Bacterial elongation factor EF-Tu carries aminoacyl-tRNA to the ribosome, and the target here was its C-terminal domain. The site posed a mixed chemical problem. Greasy side chains lay beside lysine, arginine and glutamate, and much of the surface was loop, including the chain's own N-terminus. A binder therefore had to bury oily surface without leaving charges unpaired. No experiment stood behind any of this: the structures were predicted, and each effect was called from the prediction model's own confidence in the interface.

The target domain: MFSFTDNLDIVDNKPIVVLAKIAMAPTDKGGRIGPFTKGLRPNHNFGSEEDRIFYIGQIEVPESEWVYPGETRELSITFLNARGLAEMLTPGRTWRIQEGPKLIGTGTVIAIE
The starting antibody, heavy-chain then light-chain variable domain: VH: QVQLQESGPGLVAPSQSLSITCTVSGFSLTTFDVNWVRQPPGKGLEWLGMIDYLGNTAYNSALKSRLSISKDNSKSQVFLKMNSLHTDDTARYYCARFEFLKGFYWGQGTTLTVSS VL: DIVLTQSPASLSASVGETVTITCRASGNIYNLLAWYQQKQGKSPQLLVYYADELADGVPSRFSGSGSGTQYSLKINSLQPEDFGSYYCQHSLLYPTTFGGGTKLEIK

Modelled complex:
């Protein structure tokens, strides 16, 4: 869901596609209860827990595949190109993947497509 | 594969309440948002509201006081409730899956007639 | 709320003609605009998304263009199956809204 906390200062109509290592938090450590497949758009926080900087992005998973809590996968993320995002998407950059205040995983940039 | 099927009462009297159920298959309500749209006969499309994959809702401001959207993830069902019906609420009611960057994938819709 | 103003409201054209339908947004929607075709008695079907990307299976005679607040759907060489209603929609923020529609009729 797009919200007021997401950065909507979009500066380029072309989205940014990133290959990233996505490490999902285990359920017993506060992660999601179940797995996900195509369509998930969590909060992508490139700030801290307290000073959140949210960007809009979909985690790209084929419809026939599922990603489980506790799993680490290399997946593409399609981001809306908002001000400040492209500068932060460098190999090795990490960010928090959240559902509201809940930390459900972390991402680490591998490459920009 | 992806399917949305609306079911509702068909005919309802004025001042009563509407309940429509959207049953989905081929995707998960825990990863996709679902939207409600209506279309009066011979007229355009009017967005009513949505429920996101986390359960947050948003509504058309002109109708907000009469609308409620909820869901049951385990049953793959989304519910639309509208109170205090008028004859002007006669329309075909659709649910639709929102897909990022691509917009809506629509159900077939179900017709509601509000008449004495 | 972002308002979409779609024009014309109705349009008559002959098979083989080229038509253009426009959609103006009350604020920048950053190409988060879709076009739908709706034939009588059917649900809307996606034609164009992200302003200029054709949906799967849509003939190349359809094209979308625009940016910022001004968007267009162009239909080259109209075919009999193209007659019906067309709607634009933005998906920038909730509420997502639709244009008023364009009814395309055979002349």
């Amino acid at each position: 869901m797009f919200s007021f906390t997401d950065n909507l200062d979009i500066v380029d109509n072309k989205p940014i596609v990133v290959l990233a290592k996505i490490a999902m938090a285990p359920t017993d450590k506060g992660g999601r209860i179940g797995p996900f497949t195509k369509g998930l758009r969590p909060n992508h926080n490139f700030g801290s827990e307290e000073d959140r900087i949210f960007y809009i992005g979909q985690i790209e998973v084929p419809e026939s595949e599922w990603v489980y809590p506790g799993e680490t996968r290399e997946l593409s993320i399609t981001f809306l190109n908002a001000r400040g995002l492209a500068e932060m998407l460098t190999p090795g950059r990490t960010w928090r993947i959240q559902e509201g205040p809940k930390l459900i995983g972390t991402g680490t940039v591998i490459a920009i497509e | 594969q992806v399917q949305l099927q609306e079911s509702g009462p068909g005919l309802v009297a004025p001042s009563q309440s509407l309940s429509i159920t959207c049953t989905v298959s081929g995707f998960s309500l825990t990863t996709f948002d679902v939207n409600w749209v209506r279309q009066p006969p011979g007229k355009g499309l009017e967005w009513l509201g949505m429920i996101d994959y986390l359960g947050n809702t948003a509504y058309n401001s002109a109708l907000k006081s009469r609308l409620s959207i909820s869901k049951d993830n385990s049953k793959s069902q989304v519910f639309l409730k509208m109170n205090s019906l008028h004859t002007d609420d006669t329309a075909r009611y659709y649910c639709a899956r929102f897909e990022f960057l691509k917009g809506f994938y629509w159900g077939q819709g179900t017709t509601l007639t509000v008449s004495s | 709320d972002i308002v979409l103003t779609q024009s014309p409201a109705s349009l008559s054209a002959s098979v083989g003609e080229t038509v253009t339908i426009t959609c103006r947004a009350s604020g920048n929607i950053y190409n988060l605009l879709a076009w739908y075709q709706q034939k009588q008695g059917k649900s809307p079907q996606l034609l164009v998304y992200y302003a200029d990307e054709l949906a799967d299976g849509v003939p190349s005679r359809f094209s979308g263009s625009g940016s910022g607040t001004q968007y267009s759907l162009k239909i080259n060489s109209l075919q009999p199956e193209d007659f019906g209603s067309y709607y634009c929609q933005h998906s920038l923020l909730y509420p997502t809204t639709f244009g008023g529609g364009t009814k395309l009729e055979i002349k």

Residues were numbered sequentially along each chain. In the starting model, heavy-chain F100 sat in the middle of the interface, against target F2, R41, I56, Q58, T78 and L80. Heavy-chain D33 and E99 formed salt bridges with target R41 and K38. Heavy-chain T31, F32, Y53 and L54 covered the loop from F36 to R41 and nearby E99 of the target, while the light chain lay mainly along target residues M1 to P15. This design was the first template, the running best against which each candidate was compared.

One candidate combined heavy-chain L54E, F98W and F100H with light-chain L92M. L54 had packed against target E99 and F100 had filled the central pocket, while F98 and L92 made only marginal contact with target R41 and F2. The combination was predicted to destabilize the complex severely, and the template stayed. The model could not place the new complex with confidence, so no new contacts could be read. Glutamate facing target E99 would probably repel it, and histidine is more polar than phenylalanine, but the four swaps were not separated.

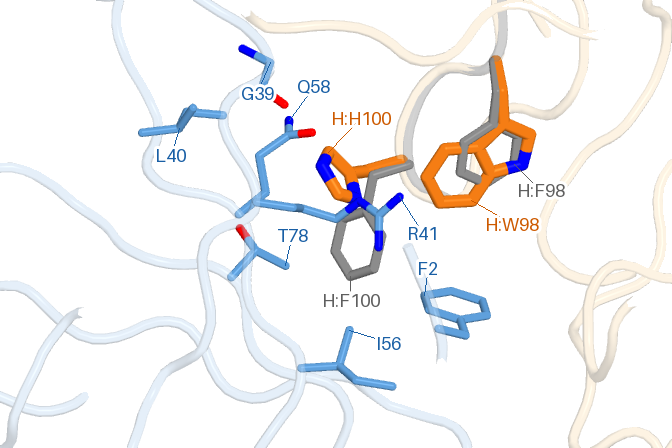
Heavy-chain F100H and F98W laid onto the earlier design's pose, with old side chains gray, new ones orange, and target residues including F2, R41, I56 and Q58 blue. Each close-up shows one of several predicted models, with close polar atoms joined by dashes; the text follows the consensus of the predictions, so the two can differ.

The next candidate kept greasier side chains: heavy-chain Y53F, L54I, F98V and F100L. Y53 had packed on target L40, R41 and E99 and hydrogen-bonded to the backbone of R41; the other three positions had the contacts already described. Computed binding again went down by a wide margin, and the template was unchanged. With no trustworthy pose, the contacts could not say which swap mattered. A plausible inference is that leucine and valine, lacking aromatic rings, filled less of the space that the phenylalanines had occupied.

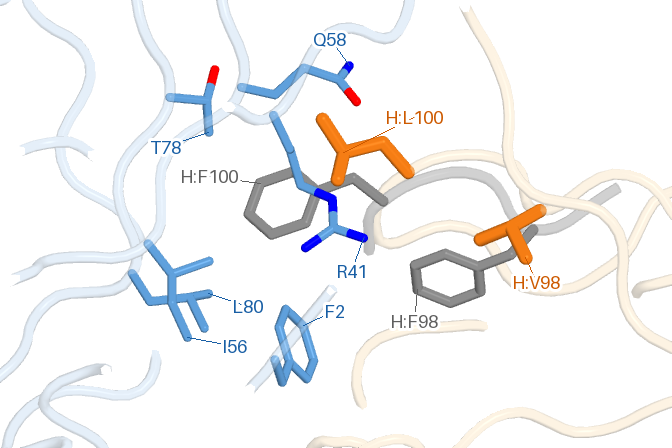
Heavy-chain F100L and F98V laid onto the earlier design's pose, near target F2, R41, I56, Q58, T78 and L80.

Heavy-chain E99D then came together with light-chain L32I and L93A. E99 had paired with target K38, L32 had packed on target L80, and L93 on target L8. This candidate was predicted to destabilize the complex, though less drastically, and was set aside. I32 still packed on L80, but D99 held no stable contact and A93 only grazed target F2. Aspartate is shorter than glutamate and alanine smaller than leucine, which may explain the lost contacts, though not how much each one cost.

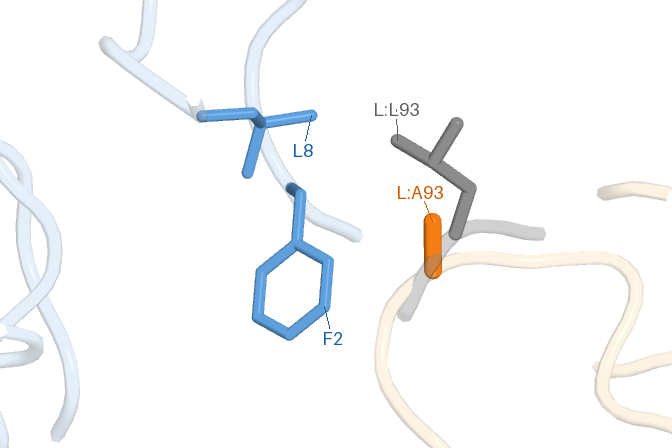
Light-chain L93A, with target F2 and L8.

Heavy-chain T31I was tested alone. T31 had packed on target F36 and L40. Computed binding went up strongly, and T31I was carried into the template. I31 kept both contacts and added target T37 and G39. Elsewhere, Y53 gained a hydrogen bond to target E99, while D33 lost its salt bridge with target R41. Isoleucine is larger and less polar than threonine, so it probably suited this greasy patch better, and the gain came despite the lost salt bridge.

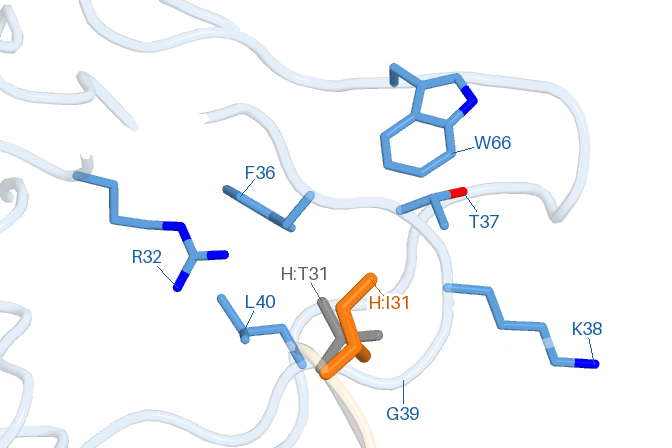
Heavy-chain T31I, with target residues including F36, T37, G39 and L40.

Heavy-chain L54F was another lone swap, at the residue that packed on target E99. Computed binding was essentially flat, so leucine stayed in the template. F54 packed on E99 as before. D33 recovered its salt bridge with target R41, and Y53 gained packing on target R41 and P42, yet these extra contacts brought no predicted benefit. The larger aromatic ring seems to have been tolerated here rather than needed.

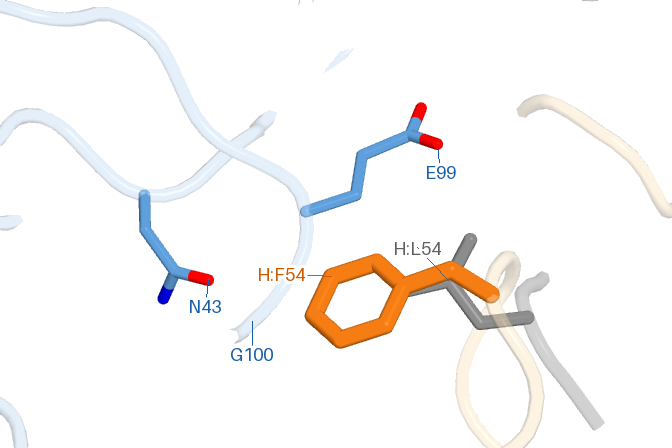
Heavy-chain L54F, with target N43, E99 and G100.

On the light chain, S91L replaced a small polar residue that had only brushed target M1 and F2. The predicted effect was negligible, and serine stayed in the template. L91 made just a glancing contact with F2, although D33 of the heavy chain again regained its salt bridge with target R41. Leucine offers more greasy surface than serine, but in this pose it found little to pack against.

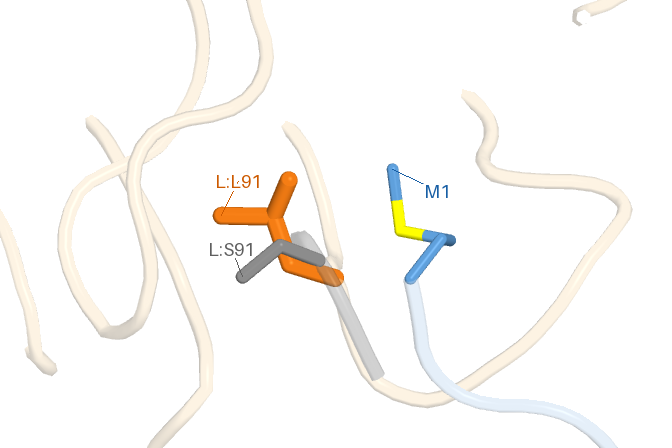
Light-chain S91L, with target M1.

S91L returned alongside light-chain I29V, E53N and T96D. I29 and E53 had made no stable contact with the target, S91 had only grazed it, and T96 had packed on target M1. Together the swaps were predicted to stabilize the complex, and all four entered the template. L91 now packed on M1, D96 lost that contact, and heavy-chain D33 again paired with target R41. S91L alone had been neutral, and the salt bridge had already reappeared without a gain, so neither on its own accounts for the improvement. The contacts do not show which swap or combination was responsible.

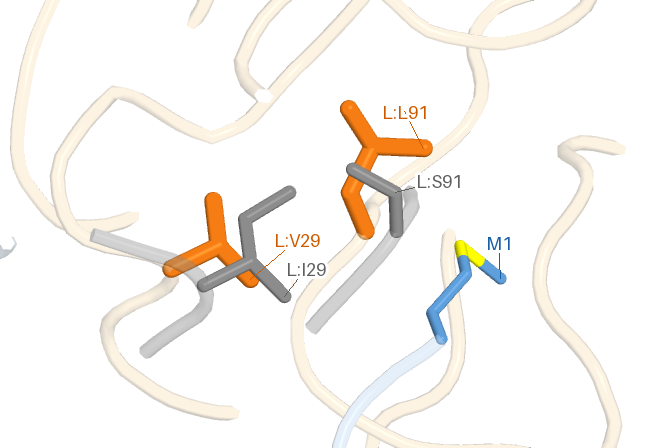
Light-chain S91L and I29V, with target M1.

Heavy-chain L54N and L101N were then combined with light-chain L32I. L54 packed on target E99, L101 sat at the fringe of target P15, T78 and L80, and L32 packed on L80. Computed binding fell sharply, and none of these swaps was kept. The pose was too uncertain to yield contacts. Two asparagines in place of leucines made the surface more polar, which probably suited a greasy region poorly, but the share of each swap remains unknown.

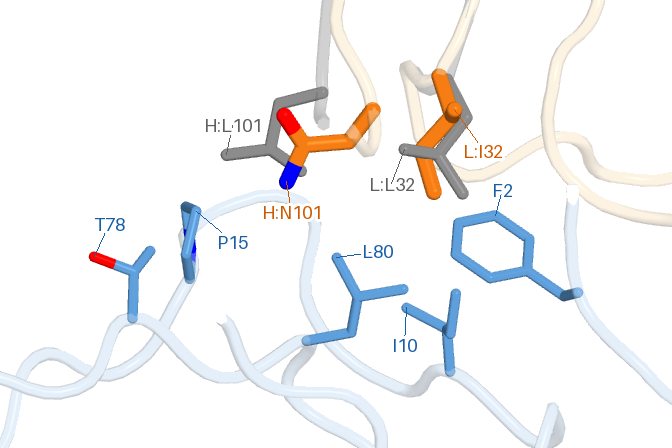
Heavy-chain L101N and light-chain L32I laid onto the earlier design's pose, near target F2, I10, P15, T78 and L80.

Heavy-chain L54R tested the same position by itself, placing a positive charge where leucine had packed on target E99. Opposite charges might be expected to attract, yet the swap was predicted to destabilize the complex, and leucine remained. R54 still packed on E99, but no salt bridge appeared, and heavy-chain F104 lost its packing on target M1. These contacts explain the drop only in part.

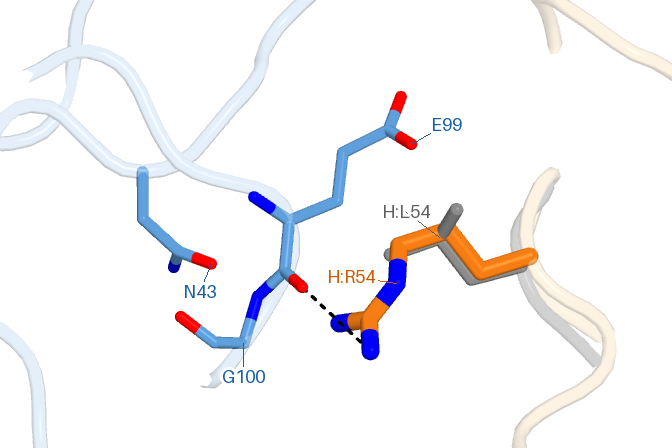
Heavy-chain L54R, with target N43, E99 and G100.

Another candidate joined heavy-chain F100N with light-chain Y50Q, L91M and Y94L. F100 still filled the central pocket; Y50 packed on target N13 and P15 and hydrogen-bonded to the backbone of N13; L91 and Y94 packed on target M1. The complex was predicted to be strongly destabilized, and the template did not change. No reliable pose emerged. Asparagine is smaller and far more polar than phenylalanine, a likely poor match for that pocket, though the light-chain swaps may have contributed as well.

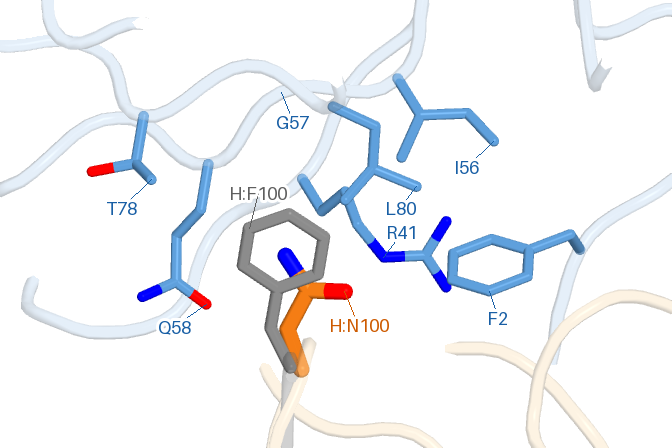
Heavy-chain F100N laid onto the earlier design's pose, near target residues including F2, R41, I56, T78 and L80.

Heavy-chain N35L came with light-chain L33F and L93T. N35 and L33 had made no stable contact with the target, and L93 had packed on target F4. Computed binding went up, and all three swaps joined the template. L35 now packed on target M1, and T93 only skimmed that residue. Heavy-chain D33 gained a hydrogen bond to the backbone of M1, light-chain Y30 gained packing on target V11, and light-chain Y94 let go of M1. Leucine's greasy side chain plausibly suited methionine better than asparagine did, but the three swaps were not tested apart.

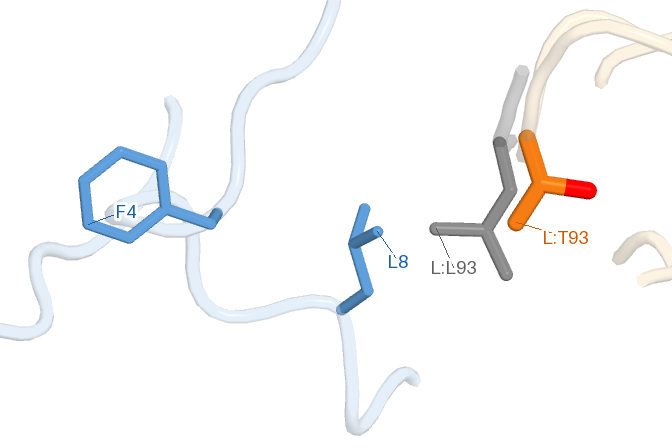
Light-chain L93T, with target F4 and L8.

Heavy-chain I31T restored the original threonine in this new setting, where I31 packed on target F36, T37, G39 and L40. The reversal was predicted to destabilize the complex strongly, so isoleucine stayed. T31 kept F36 and L40 but lost T37 and G39, and light-chain Y30 lost its packing on target V11. The result mirrored the earlier swap in the opposite direction, which supports the inference that a larger, greasier side chain fits here.

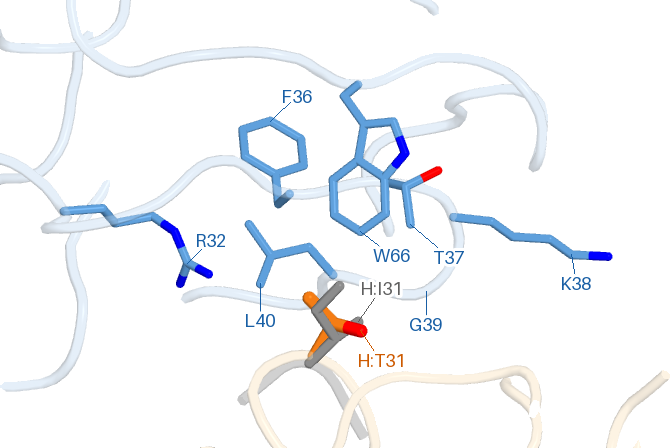
Heavy-chain I31T, with target residues including F36, T37, G39 and L40.

Heavy-chain D33V removed the acid that formed a salt bridge with target R41 and a hydrogen bond to the backbone of M1. Computed binding dropped steeply, and aspartate was retained. V33 packed on M1 instead. Light-chain Y94 gained packing on target F2 and S3, but light-chain Y30 lost its bond to the backbone of I10 and its packing on V11, and heavy-chain F98 lost F2. Valine has no charge to pair with arginine, which is the simplest likely reason.

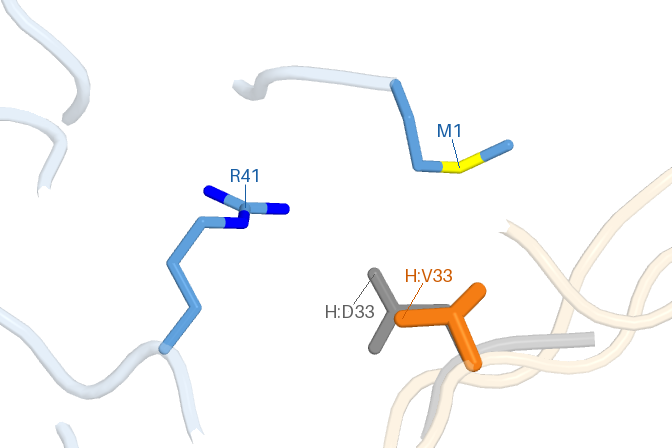
Heavy-chain D33V, with target M1 and R41.

Heavy-chain F98I was also tried alone; by now F98 packed on target M1 and F2. It was predicted to destabilize the complex greatly, and phenylalanine stayed. I98 kept M1 but lost F2. D33 lost its bond to the backbone of M1, and heavy-chain W47 and M50 lost their packing there, while light-chain L91 and Y94 picked up M1. Isoleucine, smaller and not aromatic, probably could not cover both target residues.

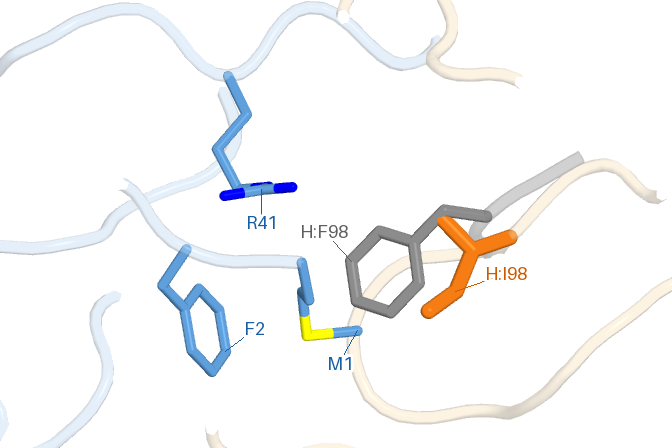
Heavy-chain F98I, with target M1, F2 and R41.

Finally, heavy-chain I31T and F98Y were combined with light-chain F33L and T93N. I31 and F98 had the contacts just described, F33 had no stable contact, and T93 barely met target M1. Computed binding collapsed relative to the template, which stood. T31 packed only on target F36 and L40, though it also hydrogen-bonded to the backbone of K38. Y98 moved to target R41, and W47, M50 and F104 all lost M1. New contacts, including a salt bridge from heavy-chain R97 to target E63, did not compensate. I31T alone had already been strongly unfavorable, so it probably contributed here; the other swaps cannot be judged separately.

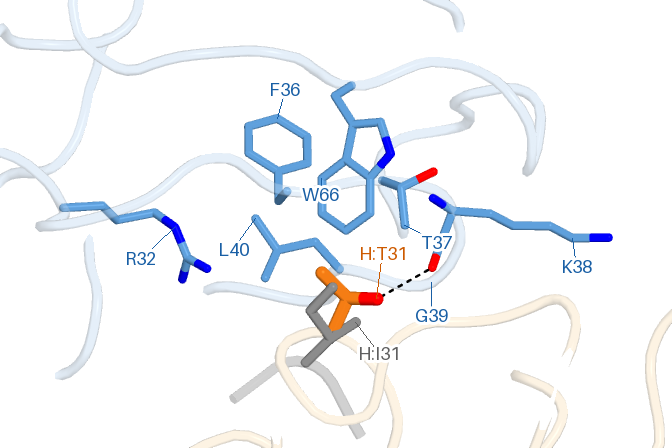
Heavy-chain I31T, with target residues including F36, T37, K38, G39 and L40.

The best design overall was therefore the template that carried heavy-chain T31I and N35L with light-chain I29V, L33F, E53N, S91L, L93T and T96D. Its computed binding was far above that of the starting antibody.

The final heavy-chain and light-chain variable domains: VH: QVQLQESGPGLVAPSQSLSITCTVSGFSLTIFDVLWVRQPPGKGLEWLGMIDYLGNTAYNSALKSRLSISKDNSKSQVFLKMNSLHTDDTARYYCARFEFLKGFYWGQGTTLTVSS VL: DIVLTQSPASLSASVGETVTITCRASGNVYNLFAWYQQKQGKSPQLLVYYADNLADGVPSRFSGSGSGTQYSLKINSLQPEDFGSYYCQHLLTYPDTFGGGTKLEIK

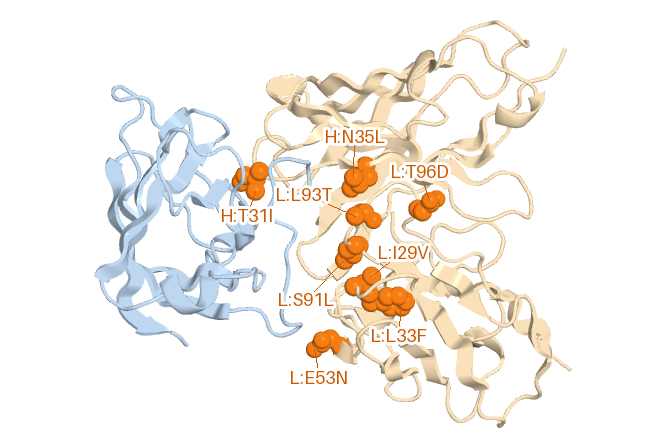
The whole final complex, with the target pale blue, the binder pale orange, and side chains that differ from the start shown as orange spheres.

Taken together, the predictions favor a binder that meets this target with greasy side chains around a well-placed acid. The clearest evidence is at heavy-chain position 31, where isoleucine beat threonine in both directions against target F36, T37, G39 and L40. At heavy-chain 33, aspartate is favored for target R41 and the backbone of M1, and valine was a poor substitute. At heavy-chain 98, phenylalanine is favored against M1 and F2: isoleucine failed alone, and tryptophan, valine and tyrosine appeared only in losing combinations.

Other lessons are less certain. Heavy-chain F100 fills the central pocket, and every candidate that replaced it, with histidine, leucine or asparagine, fared far worse, but always alongside other swaps. At heavy-chain 54, leucine or phenylalanine served equally well beside target E99, and arginine was worse. Leucine at heavy-chain 35, packed on M1, arrived in a favorable combination, as did the light-chain changes, so their separate value is open. What the predictions advise against is trading greasy contacts for polar ones at heavy-chain 31, removing the acid at 33, or shrinking the aromatic ring at 98.